Fitting an antibody to an arginine-rich face of a Mor activator domain

The target is the Mor transcription activator domain-containing protein from Candidatus Jettenia. The site poses a mixed chemical problem. Arg52, Arg55, Arg80, Arg83 and Arg84 of the target crowd it with positive charge, yet between them lie the nonpolar Ala72, Leu73 and Leu81, the aromatic rings of Tyr68 and His87, and a loop at Gly65 and Gly66 that offers little but backbone. A binder has to answer the charge without neglecting the rest. Every structure and every change in binding described here was computed; none was measured.

Target sequence: MPKPMSYDALDQLYQRFCADFGPDVAEKVFKVFVQELSGCRISIPKASYFIREARNKRIKMLFHGGNYEELALRFGITTRLVRRIVHGD

The starting antibody, the first current lead, met this surface with many acidic residues from both chains. Residues are numbered sequentially along each chain.

Starting design, heavy and light chains: VH: EVKLEESGGGLVQPGGSMKLSCATSGFTLSKLEMDWVRQSPEKGLEWVAEIDNDSPDPATYYAESVKGRFTISRDDSKRRVYLQMNTLRAEDTGIYYCTGTGMKMSDGEYWGQGTLVTVSA VL: DVVMTQTPLSLPVSLGNQASISCRSSQSLLDSDGNTYLHWYLQKPGQSPKLLIYKVSNRYSGVPDRFSGSGSGTDFTLKISRVEAEDLGVYFCSQDYDDTITFGSGTKLEIK

Folding the sequences together gives this model.
């Protein structure tokens, strides 16, 4: 069976999963990936996007109506940004 | 001493492009959110854009009138904030101020002296 | 966008007299933290705007106590108890309650 082109970013990702987690896990993950995304065009956000989304969820959980300044200090961001995050629901 | 100094303004034809720069000193830029505000006789003070301090990929926000045409950016290591203005229109004419706000307004709010942008044929 | 309506547009006043400037917002600026996100700026001739009053009634650092702000909901007032020559300029209200910032059209304070 001919091997996929080695410069394909998806193939490189698959090989990295094989190396880190073993071929059984990699196959299961990539089966789902192909099933869900075949024929689609997607943009992969930077890692900072996911870290920020997790942080923003935590900020919303900790918010109780009076603590913008506490959260701003805790997370090292401005009170205006905390308000933007909380209001963004 | 806190200083904000805008530069890069001038005369430009409609449809043209221009990049404004704001040199900052006297504070730690990475701790501030930064904005551009413009002023014209016809519309008064008008907020244009904001960039937060959420490194390494700060979020940006734009007034509806400039969305898609203007891009705010920052380089904290160079202590500069930028405004790239594309597809300029006559109504973009005005004095452009760079502004900075600390963690809360009482910690500091700073304005530069402004740079004039004139969009005219 | 929140619309800020400011009156009067021009306010001639004699030195030593009180001045009063009104600002109205198109929606409430009160947030869940109990603060109202209405601010006042002064732009002196030839200068950039400078923050004067934040969150309705709090004087910014270095602002004399003859300046006071009041109001709630959508109606706000800036008062200058004894106008001095250094108070000349244009006064702007602003809001930063939502994702945008908007300003009033300005009130030019002039000495009679």
């Amino acid at each position: 069976m001919p091997k996929p082109m080695s410069y394909d970013a998806l193939d490189q990702l698959y090989q990295r999963f094989c190396a880190d987690f073993g071929p059984d896990v990699a196959e299961k993950v990539f089966k789902v990936f192909v099933q869900e995304l075949s024929g689609c065009r997607i943009s992969i956000p930077k890692a900072s996007y996911f870290i920020r989304e997790a942080r923003n969820k935590r900020i919303k959980m900790l918010f109780h109506g009076g603590n913008y300044e506490e959260l701003a200090l805790r997370f090292g961001i401005t009170t205006r940004l905390v308000r933007r995050i909380v209001h963004g629901d | 001493e806190v200083k904000l100094e805008e530069s890069g303004g001038g005369l430009v034809q409609p449809g043209g492009s221009m990049k404004l720069s704001c040199a900052t000193s006297g504070f730690t830029l990475s701790k501030l959110e930064m904005d551009w505000v413009r002023q014209s006789p016809e519309k008064g003070l008008e907020w244009v854009a904001e960039i937060d301090n959420d490194s390494p990929d700060p979020a940006t926000y734009y007034a509806e009138s400039v969305k898609g045409r203007f891009t705010i950016s920052r380089d904290d290591s160079k202590r500069r904030v930028y405004l790239q203005m594309n597809t300029l229109r006559a109504e973009d004419t005005g004095i452009y101020y760079c502004t900075g706000t600390g963690m809360k307004m009482s910690d500091g709010e700073y304005w530069g002296q402004g740079t004039l942008v004139t969009v005219s044929a | 966008d929140v619309v800020m309506t400011q009156t009067p547009l021009s306010l001639p006043v004699s030195l030593g007299n009180q001045a009063s400037i009104s600002c109205r917002s198109s929606q409430s600026l009160l947030d869940s933290d109990g603060n109202t996100y209405l601010h006042w700026y002064l732009q002196k001739p030839g200068q950039s705007p400078k923050l004067l009053i934040y969150k309705v009634s709090n004087r910014y650092s270095g602002v004399p106590d003859r300046f006071s702000g009041s109001g709630s909901g959508t109606d706000f007032t800036l008062k200058i108890s004894r106008v001095e020559a250094e108070d000349l300029g244009v006064y702007f209200c602003s809001q930063d309650y939502d994702d945008t910032i908007t300003f009033g059209s300005g009130t030019k304070l002039e000495i009679k």

The first design carried light-chain Asp99Gly, in CDR-L3. It was superior by the score and became the current lead. Asp99 had made a salt bridge and a backbone hydrogen bond to target Arg84; Gly99 kept only the backbone bond. Elsewhere, heavy-chain Asp35 gained a salt bridge with target Arg80, and heavy-chain Tyr61 reached target Leu81. Perhaps the smaller residue let the chains settle better, though the contacts do not prove it.

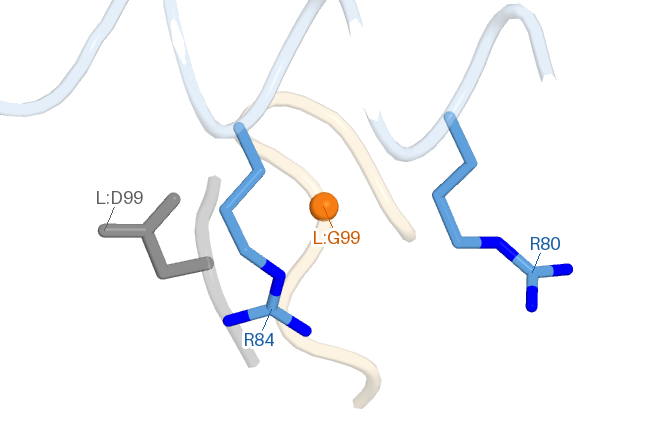
Light-chain Asp99Gly near target Arg80 and Arg84, with the old side chain gray, the new one orange, the target residues blue, and the old binder laid onto the new pose. These views use one predicted model apiece and draw its polar contacts as dashes; the text follows the consensus of the predictions, so the two can differ.

The next design combined heavy-chain Met103Pro/light-chain Thr100Val, in CDR-H3 and CDR-L3. Predicted affinity decreased sharply, and the current lead stayed. Met103 had rested against target Ala72 and Leu73 while its backbone bonded to Thr79; Pro103 kept the backbone bonds but lost the nonpolar contacts. Val100 lost the hydrogen bond Thr100 had made to target Arg84. Both losses probably counted, and their shares cannot be separated.

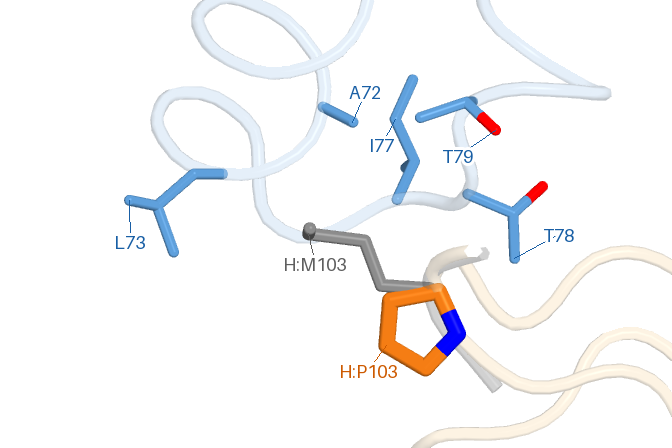
Heavy-chain Met103Pro beside target Ala72, Leu73 and Thr79.

Light-chain Asp96Glu/Ile101Pro changed two CDR-L3 positions. Computed binding went down, so neither edit was kept. Glu96 preserved both the salt bridge and the backbone hydrogen bond of Asp96 to target Arg83. Pro101, however, nearly lost the contact Ile101 had made with target Arg80. That lost nonpolar contact is a plausible cause, but the longer acid may also have cost something.

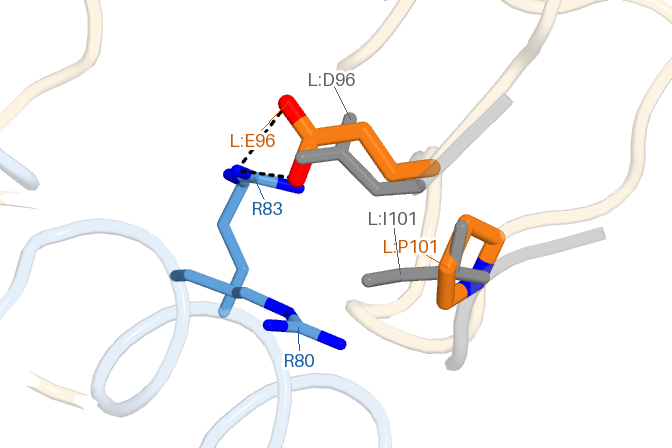
Light-chain Asp96Glu and Ile101Pro near target Arg80 and Arg83.

Heavy-chain Glu33Pro/light-chain Asp31Thr altered CDR-H1 and CDR-L1. The pair was predicted to be harmful, and the current lead was unchanged. Glu33 had held target Arg80 by a salt bridge and Thr78 by a hydrogen bond; Pro33 only touched Thr78. Thr31 still lay against target Tyr68 but lost Asp31's hydrogen bonds to Tyr68 and His87. The likely reason is the loss of two acids from polar contacts, without showing which mattered more.

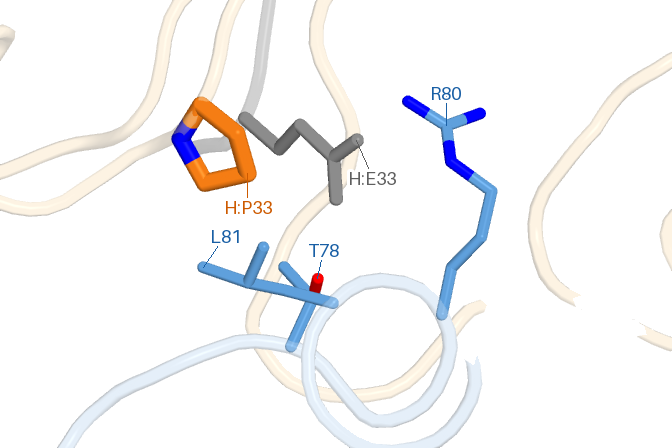
Heavy-chain Glu33Pro near target Thr78, Arg80 and Leu81.

Heavy-chain Lys31Ser/light-chain Gly99Asp came next, the second edit restoring the original CDR-L3 residue. The design was far inferior by the score and was set aside. Neither Lys31 nor Ser31, in CDR-H1, had a steady target contact. Asp99 kept the backbone hydrogen bond to target Arg84 but regained no salt bridge, while heavy-chain Tyr61 lost target Leu81 and Met103 lost Ala72. This agrees with the earlier preference for glycine at 99, although Lys31Ser was not tested separately here.

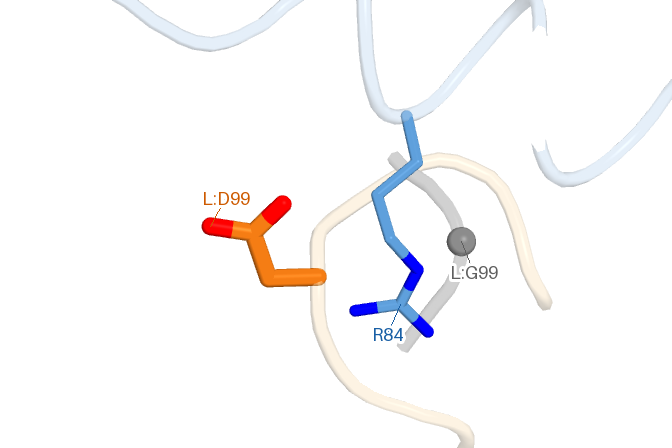
Light-chain Gly99Asp near target Arg84, with the old binder laid onto the new pose.

Light-chain Asp96Ile/Asp98Gln replaced two CDR-L3 acids. It was expected to reduce affinity greatly, and the current lead held. Asp96 had paired with target Arg83 through a salt bridge and a backbone hydrogen bond, and Asp98 had touched His87; neither replacement kept a steady contact. Isoleucine cannot answer an arginine's charge, which probably explains part of the drop.

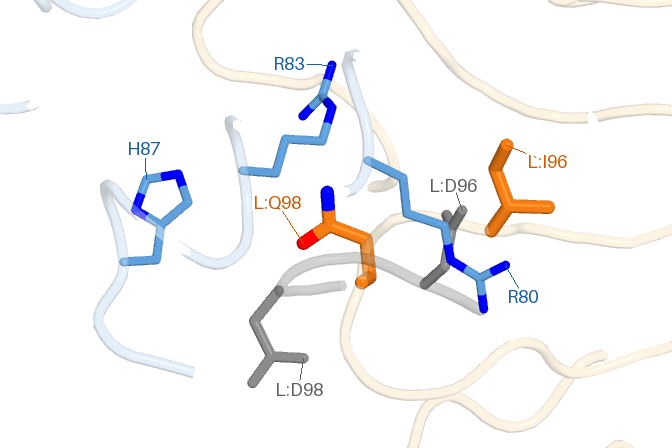
Light-chain Asp96Ile and Asp98Gln near target Arg80, Arg83 and His87.

Light-chain Tyr37Phe/Tyr97Phe/Thr100Val removed three hydroxyl groups, one in CDR-L1 and two in CDR-L3. Predicted affinity decreased by a large margin, and nothing was carried forward. Before the edits, Tyr37 lay on target Arg83, Tyr97 touched His87 and bonded to Arg83 through its backbone, and Thr100 hydrogen-bonded to Arg84. The variant's modelled pose was too uncertain to say what replaced them. Lost polarity is a reasonable suspect, but no single hydroxyl can be blamed.

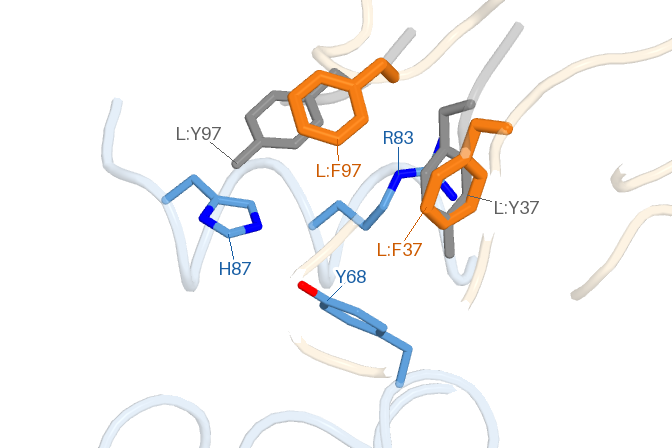
Light-chain Tyr37Phe and Tyr97Phe near target Tyr68, Arg83 and His87.

Light-chain Asp96Gly was tested alone. It was inferior by the score, and Asp96 stayed. Gly96 kept the backbone hydrogen bond to target Arg83 but lost the salt bridge. Heavy-chain Glu50 gained contacts with Arg80 and Arg84, which evidently did not compensate in the prediction. With no other edit present, this is the clearest sign that the acidic side chain at 96 was useful, probably for its charge.

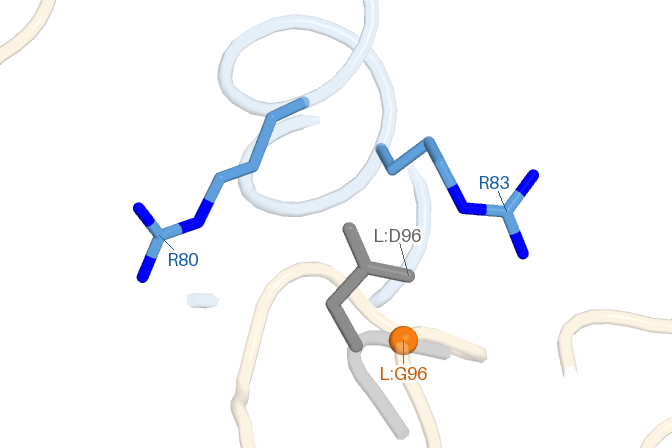
Light-chain Asp96Gly near target Arg80 and Arg83.

Heavy-chain Glu109Tyr/light-chain Tyr37Asp affected CDR-H3 and CDR-L1. Computed binding went down steeply, and the current lead remained. Glu109 had no steady target contact, whereas Tyr37 had rested on target Arg83. No trustworthy pose emerged for the variant, so its new contacts are unknown. Losing the aromatic ring at 37 may have hurt, but the heavy-chain edit could have contributed too.

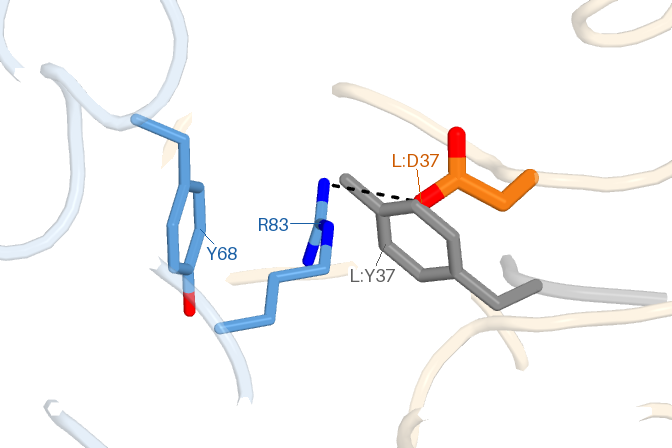
Light-chain Tyr37Asp near target Tyr68 and Arg83.

Heavy-chain Gly102Leu/light-chain Ser32Asp put a larger residue in CDR-H3 and an acid in CDR-L1. The pair was predicted to be harmful and was not kept. Leu102 made no more of target Thr78 than Gly102 had, only a marginal contact. Asp32 still lay against target Gly65 but lost the side-chain hydrogen bond Ser32 had made to that residue's backbone. The lost bond is a likely cost, not an isolated one.

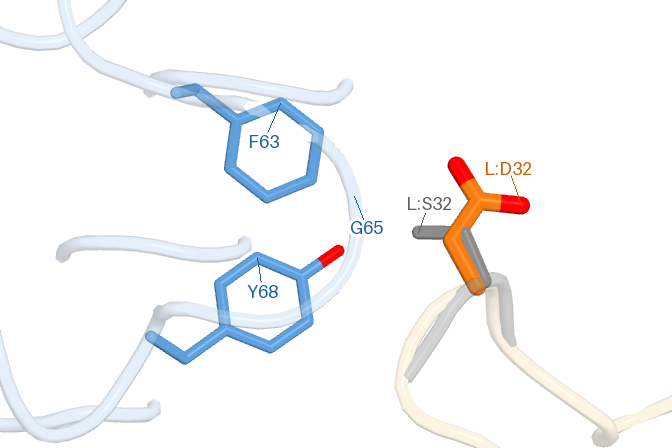
Light-chain Ser32Asp near target Phe63, Gly65 and Tyr68.

Heavy-chain Asp35His/Asn53Val/Ala59Gly changed one CDR-H1 and two CDR-H2 positions. It was superior by the score, and all three edits entered the current lead. His35 exchanged Asp35's salt bridge with target Arg80 for a hydrogen bond. Val53 gave up a hydrogen bond to the backbone of Gly76 and settled against Ile77, while Gly59 largely released Arg52. The new nonpolar match at Ile77 may have helped, but the gain belongs to the three edits together.

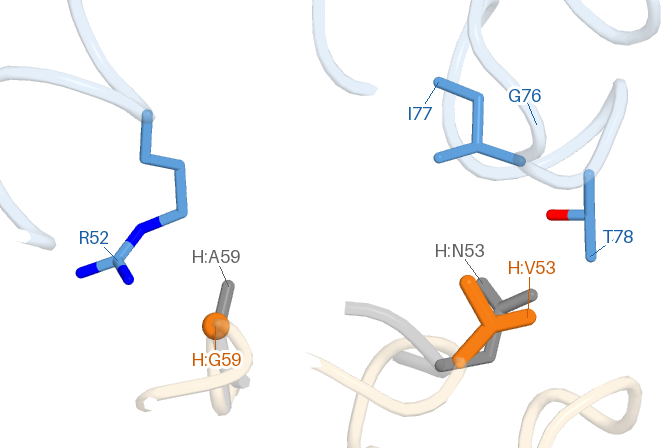
Heavy-chain Asn53Val and Ala59Gly near target Arg52, Gly76, Ile77 and Thr78.

Heavy-chain Lys31Ser/Asp52Glu followed, in CDR-H1 and CDR-H2. The pair was expected to enhance affinity, and both edits were carried forward. Position 31 again had no steady contact with either residue. Glu52 kept Asp52's contact with target Leu81 and added a salt bridge with Arg55, probably because its side chain is longer. Val53 lost its contact with Ile77 in this model, so that earlier match was not essential to the improved score.

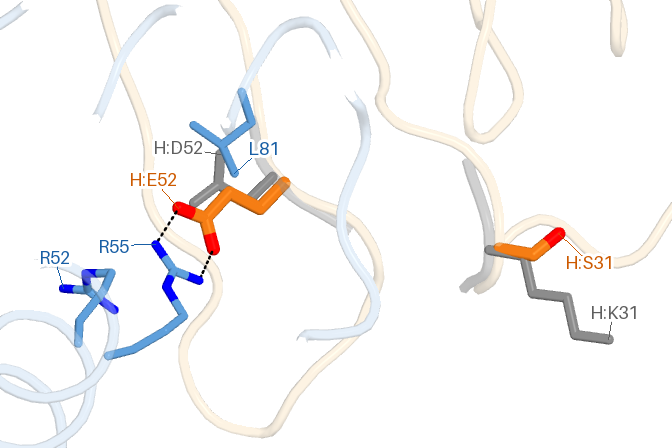
Heavy-chain Lys31Ser and Asp52Glu near target Arg52, Arg55 and Leu81.

Light-chain Tyr37Val/Tyr97Val/Gly99Glu was far inferior by the score, leaving the current lead in place. Val37 still touched target Arg83, but Val97 lost Tyr97's backbone hydrogen bond to Arg83 and its contact with His87. Glu99 gained only a backbone hydrogen bond to Arg84, with no salt bridge. The loss of aromatic surface at 97 probably contributed, though three edits moved at once.

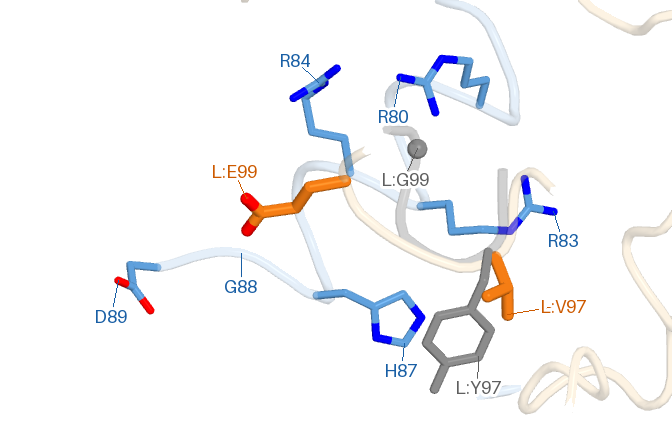
Light-chain Tyr97Val and Gly99Glu near target Arg83, Arg84 and His87.

Light-chain Asp31Asn/Tyr37His/Gly99Asn was predicted to be strongly harmful, and none of it was kept. On paper the edited residues did well: Asn31 retained the hydrogen bonds to target Tyr68 and His87, His37 added one to Arg83, and Asn99 gained a backbone bond to Arg84. Ser32 and Asp33, however, lost contacts with Gly65. That may be part of the cost, but the contacts do not fully explain so large a drop.

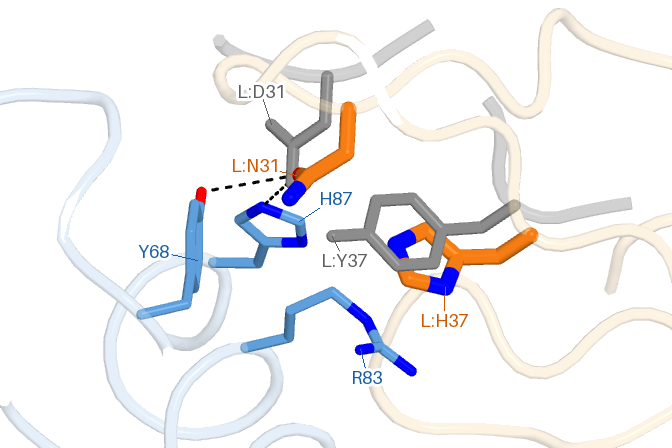
Light-chain Asp31Asn and Tyr37His near target Tyr68, Arg83 and His87.

Heavy-chain Asp57Ser/light-chain Tyr37Lys/Asp98Ala spanned CDR-H2, CDR-L1 and CDR-L3. Computed binding went down heavily, and the current lead stood. Asp57 had hydrogen-bonded to target Ser48 and, through its backbone, to Arg52; Tyr37 had lain on Arg83, and Asp98 on His87. The variant's pose could not be relied on. Placing a lysine near Arg83 probably added repulsion between like charges, but the separate effects remain unknown.

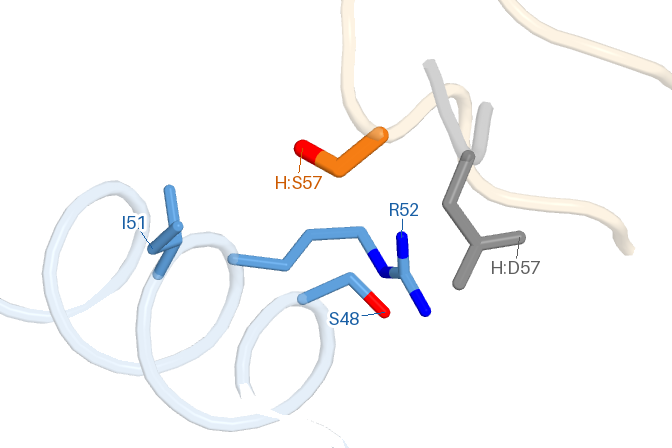
Heavy-chain Asp57Ser near target Ser48, Ile51 and Arg52, with the variant laid onto the earlier design's pose.

Heavy-chain Thr101Trp/light-chain Asp33Ala/Tyr97Gln touched CDR-H3, CDR-L1 and CDR-L3. Predicted affinity decreased, and the current lead was retained. Trp101 found a new contact on target Arg80. Against that, Ala33 lost the backbone-to-backbone hydrogen bond with Gly65 and the contact with Tyr68, and Gln97 kept its backbone bond to Arg83 but lost His87. One added aromatic contact apparently did not repay the light-chain losses.

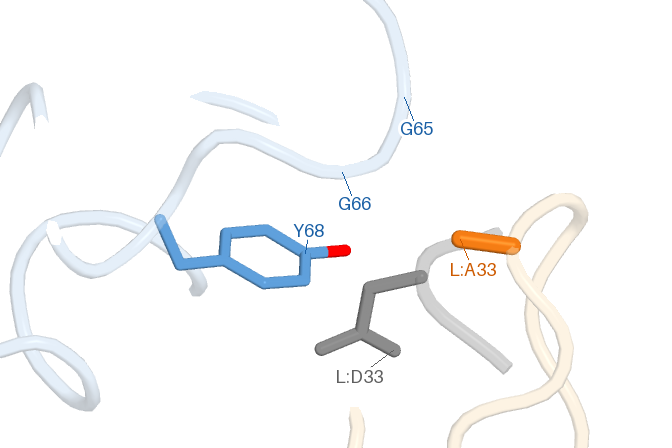
Light-chain Asp33Ala near target Gly65, Gly66 and Tyr68.

Heavy-chain Glu33Asn/light-chain Asp31Trp revisited two acids. It was expected to reduce affinity greatly, and both acids stayed. Glu33 had paired with target Arg80 and hydrogen-bonded to Thr78; Asp31 had hydrogen-bonded to Tyr68 and His87. The altered complex gave no dependable pose, so the replacements' contacts cannot be read. Removing negative charge at Arg80 is a likely part of the problem, and the bulk of tryptophan may be another.

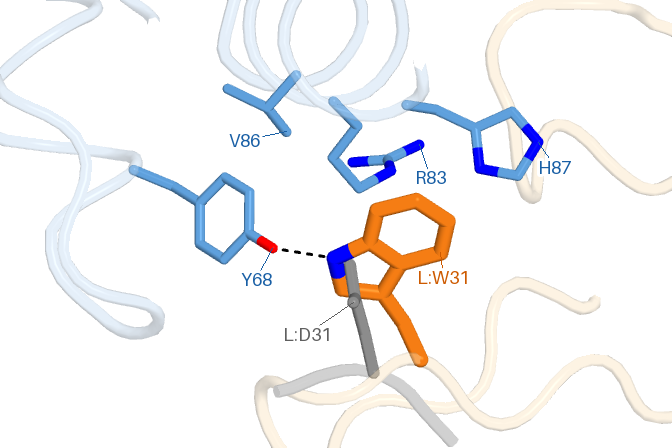
Light-chain Asp31Trp near target Tyr68, Arg83 and His87.

Light-chain Ser32Thr, a single CDR-L1 edit, was predicted to be harmless: the score was essentially unchanged, and Ser32 stayed in the current lead. Thr32 kept both the hydrogen bond to the backbone of target Gly65 and the contact with that residue. The shared hydroxyl probably accounts for the match.

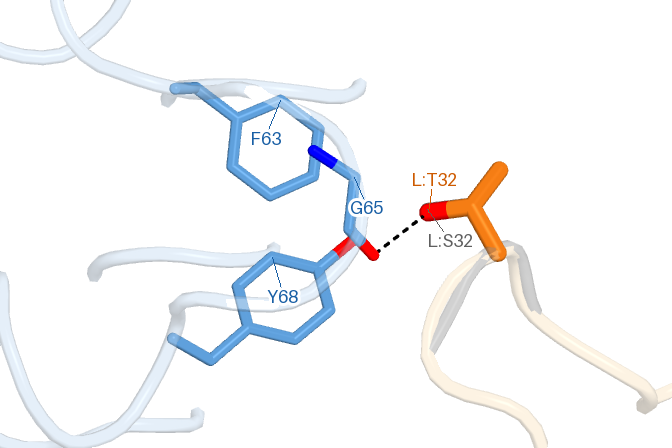
Light-chain Ser32Thr near target Phe63, Gly65 and Tyr68.

The best design overall was therefore the one reached with heavy-chain Lys31Ser/Asp52Glu, which also carried light-chain Asp99Gly and heavy-chain Asp35His/Asn53Val/Ala59Gly. It was far superior to the starting antibody by the score.

Final design, heavy and light chains: VH: EVKLEESGGGLVQPGGSMKLSCATSGFTLSSLEMHWVRQSPEKGLEWVAEIEVDSPDPGTYYAESVKGRFTISRDDSKRRVYLQMNTLRAEDTGIYYCTGTGMKMSDGEYWGQGTLVTVSA VL: DVVMTQTPLSLPVSLGNQASISCRSSQSLLDSDGNTYLHWYLQKPGQSPKLLIYKVSNRYSGVPDRFSGSGSGTDFTLKISRVEAEDLGVYFCSQDYDGTITFGSGTKLEIK

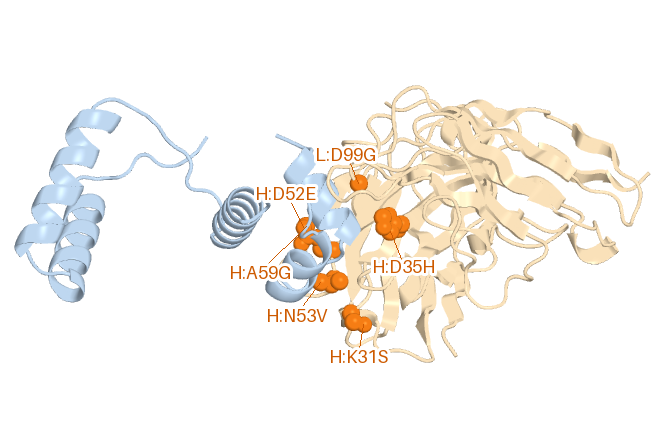
The whole final complex, with the target pale blue, the binder pale orange, and side chains that differ from the start shown as orange spheres.

The predictions favor acids placed at particular arginines rather than negative charge everywhere. Light-chain Asp96 facing target Arg83 has the firmest support, since removing its side chain alone was harmful. Heavy-chain Glu33 at Arg80 and Glu52 at Arg55 fit the same pattern, but were judged only in combinations. Light-chain 99 is the counterexample: glycine beat aspartate directly, and designs with aspartate, glutamate or asparagine there all fell well behind, the latter two alongside other edits.

Beyond charge, the modelled interface favors a nonpolar side chain at heavy-chain 103 against Ala72 and Leu73, and tyrosines at light-chain 37 and 97 near Arg83 and His87. Every design that replaced either tyrosine scored worse, though never through that edit alone. Light-chain 31 is best left as aspartate for Tyr68 and His87, with the same caution. At light-chain 32, a small hydroxyl residue suits Gly65, and serine and threonine looked interchangeable. The changes to avoid are a lost acid at Arg83, a lysine beside it, and proline at heavy-chain 33 or 103, with the proline and lysine warnings resting on combined edits.